# A nanobody against a cystatin domain-containing protein from Ancylostoma ceylanicum

The starting design is a nanobody that lies across the strands of its target, a cystatin domain-containing protein from the hookworm Ancylostoma ceylanicum, with CDR3 reaching onto a helical region. All structures and outcomes here are computed predictions, with no binding measurements behind them.

Target sequence: MKTLVVILALCGLAYATNCPNLSEITKEDIDNVNTVALVTVSHAKGNVYKLNYAKYFDVTKTPPPTEYEHSRTLTIECGNKLEDFDYILGCKTETIDCKFARRYDKLTPEEKKLLKIEQ

Starting nanobody: DVQLQESGGGLVQAGGSLRLSCAASGSILSLYIIGWWRQAPGKEREFVARIPQPGIIDLADSVKGRFTISIDSAENTLALQMNRLKPEDTAVYYCFAVGPNYYWGQGTQVTVSS

Predicted complex (target, then binder):
Amino acid sequence: MKTLVVILALCGLAYATNCPNLSEITKEDIDNVNTVALVTVSHAKGNVYKLNYAKYFDVTKTPPPTEYEHSRTLTIECGNKLEDFDYILGCKTETIDCKFARRYDKLTPEEKKLLKIEQ
Amino acid sequence: DVQLQESGGGLVQAGGSLRLSCAASGSILSLYIIGWWRQAPGKEREFVARIPQPGIIDLADSVKGRFTISIDSAENTLALQMNRLKPEDTAVYYCFAVGPNYYWGQGTQVTVSS
């Protein structure tokens, strides 16, 4: 007899490990990640997104990689949804533990300063 | 500031081809992302094709196998070759670029008659 899947229902809201915050980026957000990158986002299906990496920003303690996979898959494990736009994505572990995803077209001047984006 | 100028739009019969071009006032290779979006009447603007890095091409599923995007770095232009056009491809097509800001062209109308 198979065990009932009751445990999964109780844990769903509390255990979303890959749930990037979509709001304005703070300095604390940047300090809490190892990579910050500009990515293109395309919806694949459900909560799965295709990412193409355009640029890493040298704003964390970890230097940007010199070689990396340009195309990756991101699975969001909460109700947050990404649009088919370009995002600033911050991750402790690329695509597995991402802390923020901010639409690039909504960056404020203060956010651009944190990202060292020249105007 | 980067200024983008599109050309090549027009009326074409279904099954036909059209080539869009976009000239940029600054070096295209210095931009983070360059590409094309489109907007059909009454719909939201949607992604068509992007180049996030030289040699990396991102195409919307609806245009894969029919559209080709390329950069001519010597001419500093972006091109969208559109083949086997369908009435569903009818839209205003916008050249776009991502650098310190978003930059958009004024758009060029593509109309595909059935």

Numbering runs sequentially along each chain, without an antibody scheme. In CDR1, Y32 and I33 cover target L38. In CDR2, R50 forms a salt bridge with target D86. CDR3 hydrogen-bonds to target D86, Y104 and K112, while framework residue W37 rests against target D84. Each variant is made from, and compared with, the best design so far, called the incumbent.

## CDR1 over target L38

The first variant, Y32V, ranks far lower than the start. The tyrosine lies against target L38, K55 and Y104, and with valine the complex cannot be placed reliably. A short, branched side chain probably cannot span the same surface.

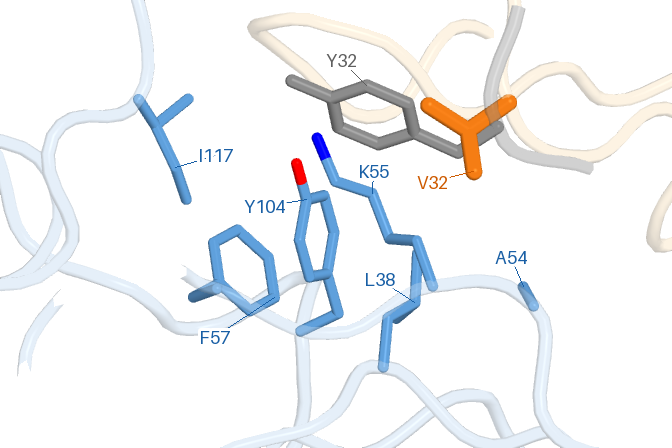
Y32V near target L38, K55 and Y104, with the old side chain gray, the new one orange and target residues blue. Here and below, any dashes link polar atoms that lie close in one sampled model; the description keeps to bonds found in a majority of the models.

Y32N also ranks far lower and yields no dependable binding geometry. Asparagine offers hydrogen bonding, but that apparently cannot substitute for a broad ring against leucine and the hydrocarbon stem of lysine. The incumbent keeps Y32.

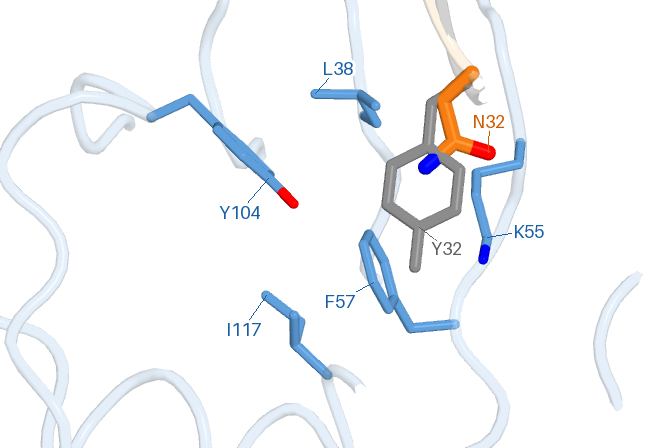
Y32N beside target L38, K55, F57 and Y104.

## CDR2 on the strands, CDR3 by the helices

Together, R50F, Q53L and G99S put the design far lower. The CDR2 replacements remove the polar groups that link R50 to target S42 and D86, and Q53 to target Y68 and H70. Serine adds a side chain where the glycine backbone bonds to target Y104. Lost polar pairing is a plausible cause, but the new arrangement is uncertain and no single replacement can be blamed.

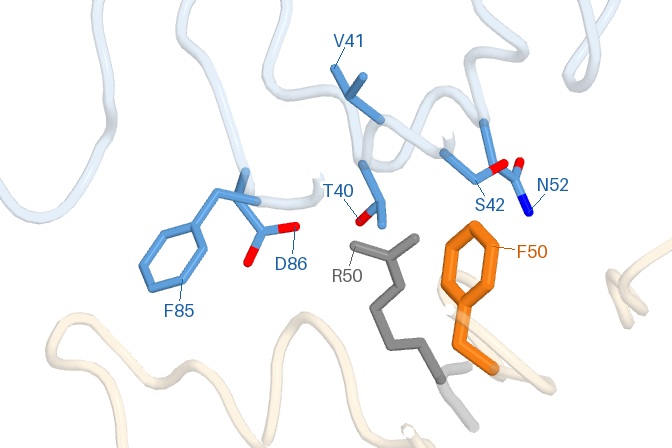
R50F among target T40, S42, N52 and D86.

G99E ranks about level with the incumbent and is not kept. The backbone bond to target Y104 disappears, and the glutamate finds no lasting partner. Binder Y32 also leaves target Y104, and binder P100 leaves target K112 and E118. New contacts may compensate: binder F47, P52 and I56 meet target D84, T40 and N52, respectively.

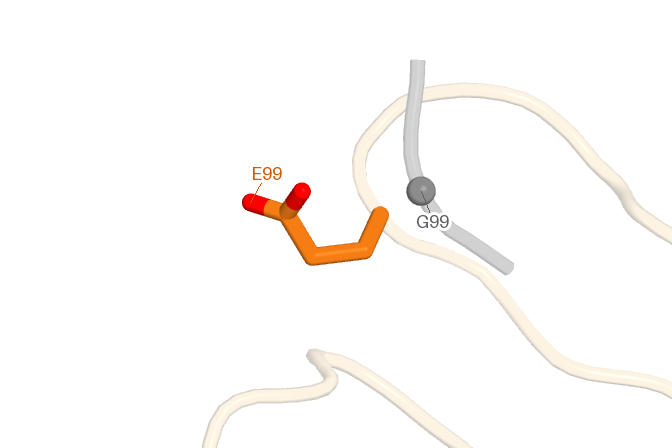
G99E, with no target residue near enough to be drawn.

With P52G the design ranks higher and becomes the incumbent. Proline's contact with target A54 is lost, and glycine makes no steady contact of its own, so the benefit presumably lies elsewhere. Framework W37 now reaches target T40, while framework R45 bonds to the backbone of target D84 and leans on target F85. Meanwhile, binder Y32, R50 and P100 give up packing against target Y104, T40 and E118, respectively. Removing the rigid proline may let the nanobody settle with more of its framework engaged.

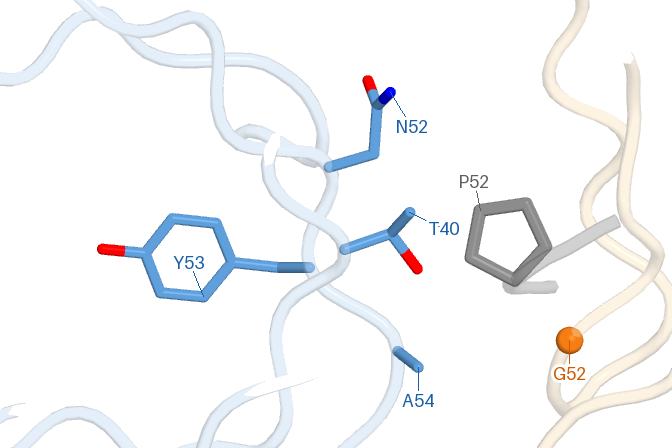
P52G beside target T40, N52, Y53 and A54.

On this new incumbent, G99R ranks far lower. Glycine's backbone bonds to target Y104, whereas the arginine variant has no trustworthy placement. Size alone seems an incomplete explanation, because glutamate is tolerated in the starting design.

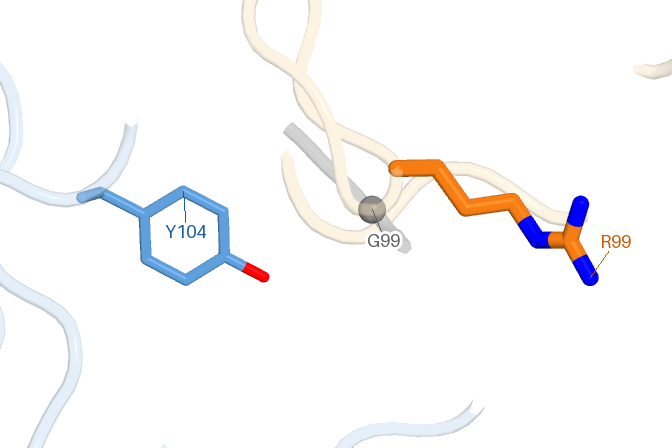
G99R next to target Y104.

The combination of R50L, D58S and P100N ranks far lower too. In the incumbent, R50 has shifted to bond with the backbone of target N52 and Y53, D58 touches target N52, and the P100 backbone bonds to target K112. Leucine cannot reproduce arginine's side-chain hydrogen bonds, which may matter, but the variant's position is unresolved and the three effects cannot be separated.

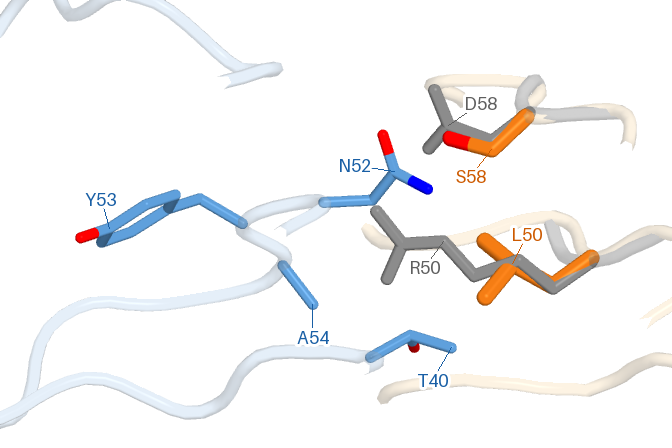
R50L and D58S, laid onto the earlier design's pose, near target T40, N52, Y53 and A54.

G99K falls far below the incumbent. As with arginine, a complex with a backbone bond to target Y104 gives way to one that cannot be modelled with confidence. The two results suggest that a long, positive side chain is unwelcome here, perhaps because this part of CDR3 sits by target K112.

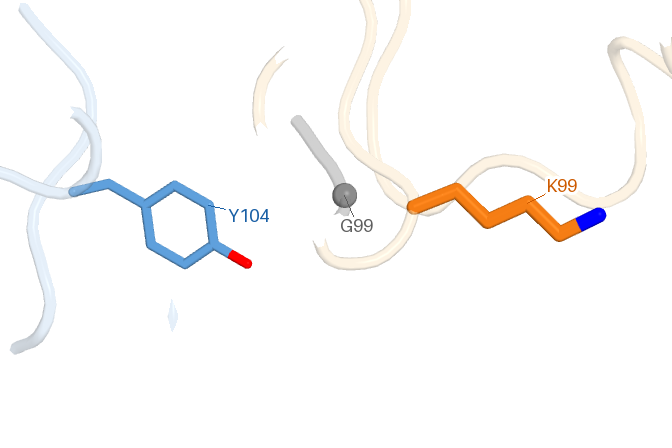
G99K next to target Y104.

A variant carrying P54D, D58N and P100R ranks higher, and all three replacements are carried forward. Binder D54 just grazes target Y68 and H70, where proline has no regular contact. Binder N58 still touches target N52 and adds a hydrogen bond, consistent with an amide's ability both to donate and to accept. Binder R100 preserves the backbone bond to target K112 and reaches the oppositely charged target E118. Any of these could contribute.

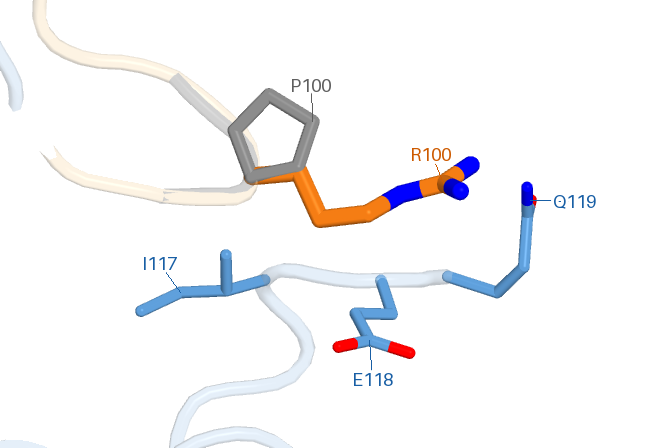
P100R alongside target I117, E118 and Q119.

## Around target L38 and A54

Y32F, I33L and G99T together rank lower. The ring at position 32 stays on target L38 and K55 but trades target F57 for I117. Leucine keeps isoleucine's contacts with target L38 and A54, and threonine keeps the backbone bond to target Y104. Binder V98 slips off target L38, hinting at a looser fit, although such similar contacts do not clearly explain the drop.

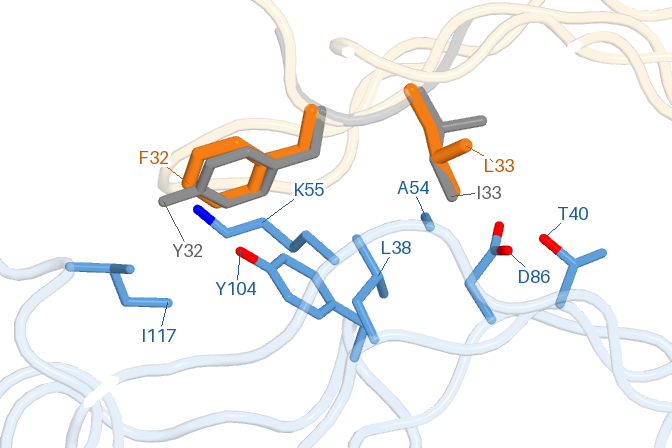
Y32F and I33L near target L38, A54, K55 and I117.

G52T lifts the design higher and gives a new incumbent. Threonine restores the contact with target A54 that glycine lacks. Since proline also touches that alanine, a reasonable inference is that this position benefits from a compact side chain without proline's backbone constraint.

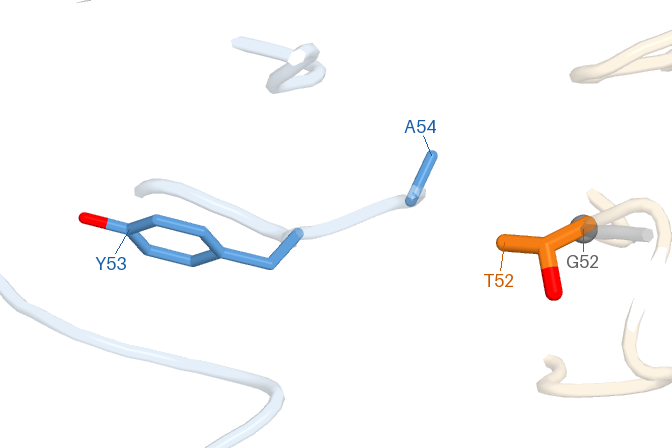
G52T beside target Y53 and A54.

I33P ranks far lower. Isoleucine sits against target L38 and A54, and with proline no convincing complex emerges. Proline has less reach and lacks a backbone NH, so it may disturb both the hydrophobic contact and the local fold.

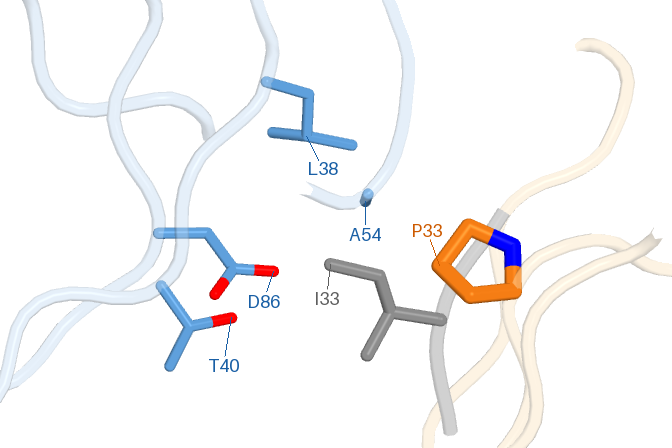
I33P among target L38, T40, A54 and D86.

## The loops facing target D86 and its surroundings

Combining Y32F, T52D and Y102Q sends the ranking far lower. Binder F32 retains target L38 and K55 and adds F57, while binder D52 still meets target A54, now setting a charge against a methyl group. The clearest change is in CDR3: Y102 lies against target F85, D86, Y104 and D105 and hydrogen-bonds to D86, whereas glutamine keeps only D105. The framework loosens too, as W37 loses target T40, R45 its bond to target D84, and W104 its contact with target F85. The tyrosine may brace this region, though it is not tested alone.

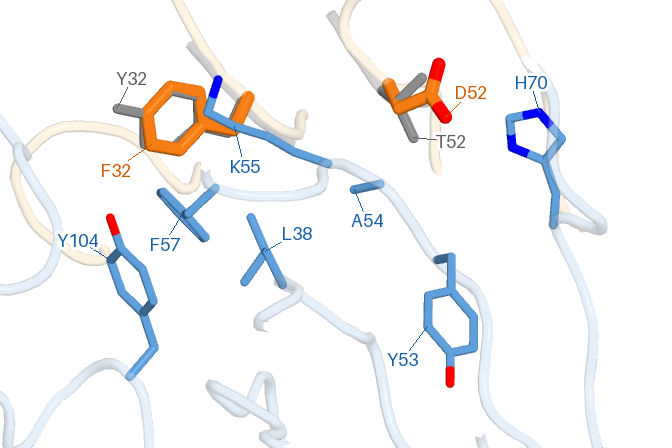
Y32F and T52D near target L38, A54, K55 and F57.

The variant with Y32F, R100V and Y102F ranks lower. Position 32 keeps its partners, and valine retains arginine's contacts with target K112 and E118 while adding Q119. Binder F102 stays against target F85 and D105 but loses target Y104 and D86, including the hydrogen bond. This points to a role for the Y102 hydroxyl, although the other replacements may share responsibility.

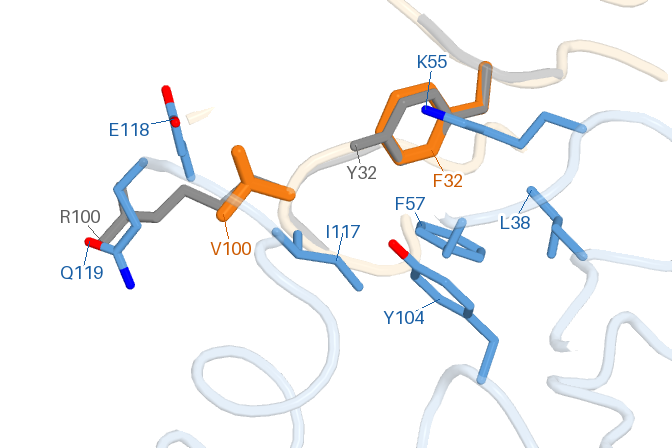
R100V and Y32F with target L38, K55, E118 and Q119.

R100E leaves the ranking essentially unchanged, so arginine stays. The side-chain contact with target E118 goes, but the backbone bond to target K112 survives. Tolerance of a charge reversal suggests that attraction to target E118 contributes little.

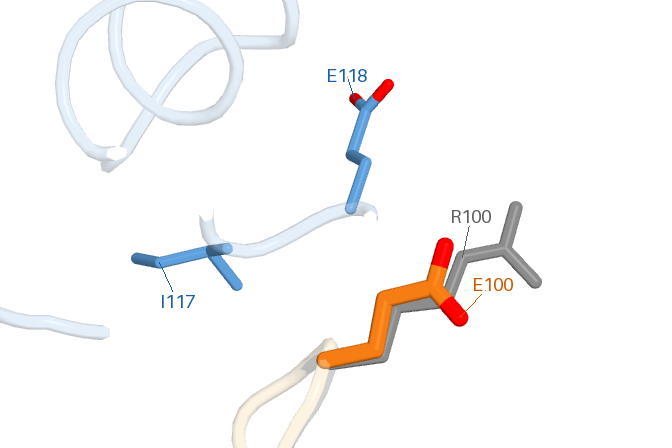
R100E beside target I117 and E118.

I33F comes out far lower. Phenylalanine keeps target L38 and A54 and adds D86, and binder R50 gains a contact with target A54. However, binder V98 loses target L38 and D86, and binder W37 loses target T40. The larger ring seems to gain its contact by displacing its neighbours.

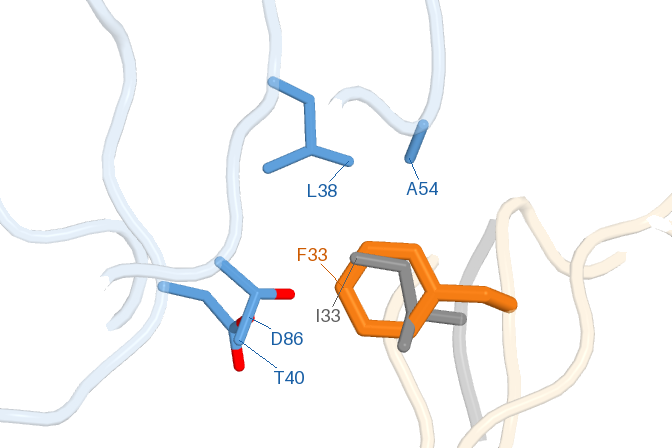
I33F among target L38, T40, A54 and D86.

## The whole interface

The best design carries P52T, P54D, D58N and P100R, with position 52 reached by way of glycine. It ranks far higher than the start, and its interface is predicted with confidence.

Final nanobody: DVQLQESGGGLVQAGGSLRLSCAASGSILSLYIIGWWRQAPGKEREFVARITQDGIINLADSVKGRFTISIDSAENTLALQMNRLKPEDTAVYYCFAVGRNYYWGQGTQVTVSS

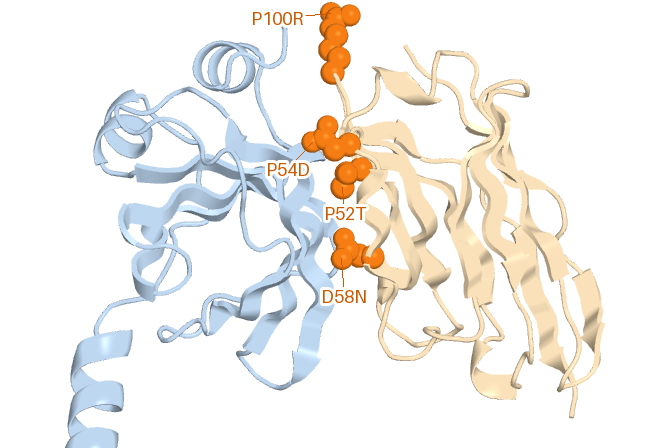
The final complex, with the target pale blue, the binder pale orange and side chains that differ from the start as orange spheres.

The predictions favor a closely fitted hydrophobic cover over target L38 and A54: tyrosine at binder position 32, isoleucine at 33, V98 alongside and compact threonine at 52. Around target D84, F85 and D86, they favor binder Y102, apparently for both ring and hydroxyl, supported by framework W37, R45, F47 and W104. Near target N52, the preferred design supplies hydrogen bonds from R50 and N58, although the evidence for positions 50, 58 and 102 comes only from combined replacements.

Toward target Y104 and K112, backbone hydrogen bonds from binder positions 99 and 100 help hold the modelled loop. Nothing tried improves on glycine at 99, while 100 accepts either charge. The predictions argue against valine or asparagine at 32, proline or a bulky ring at 33, and long positive side chains at 99, and they suggest caution about removing the polar groups of R50 or Y102.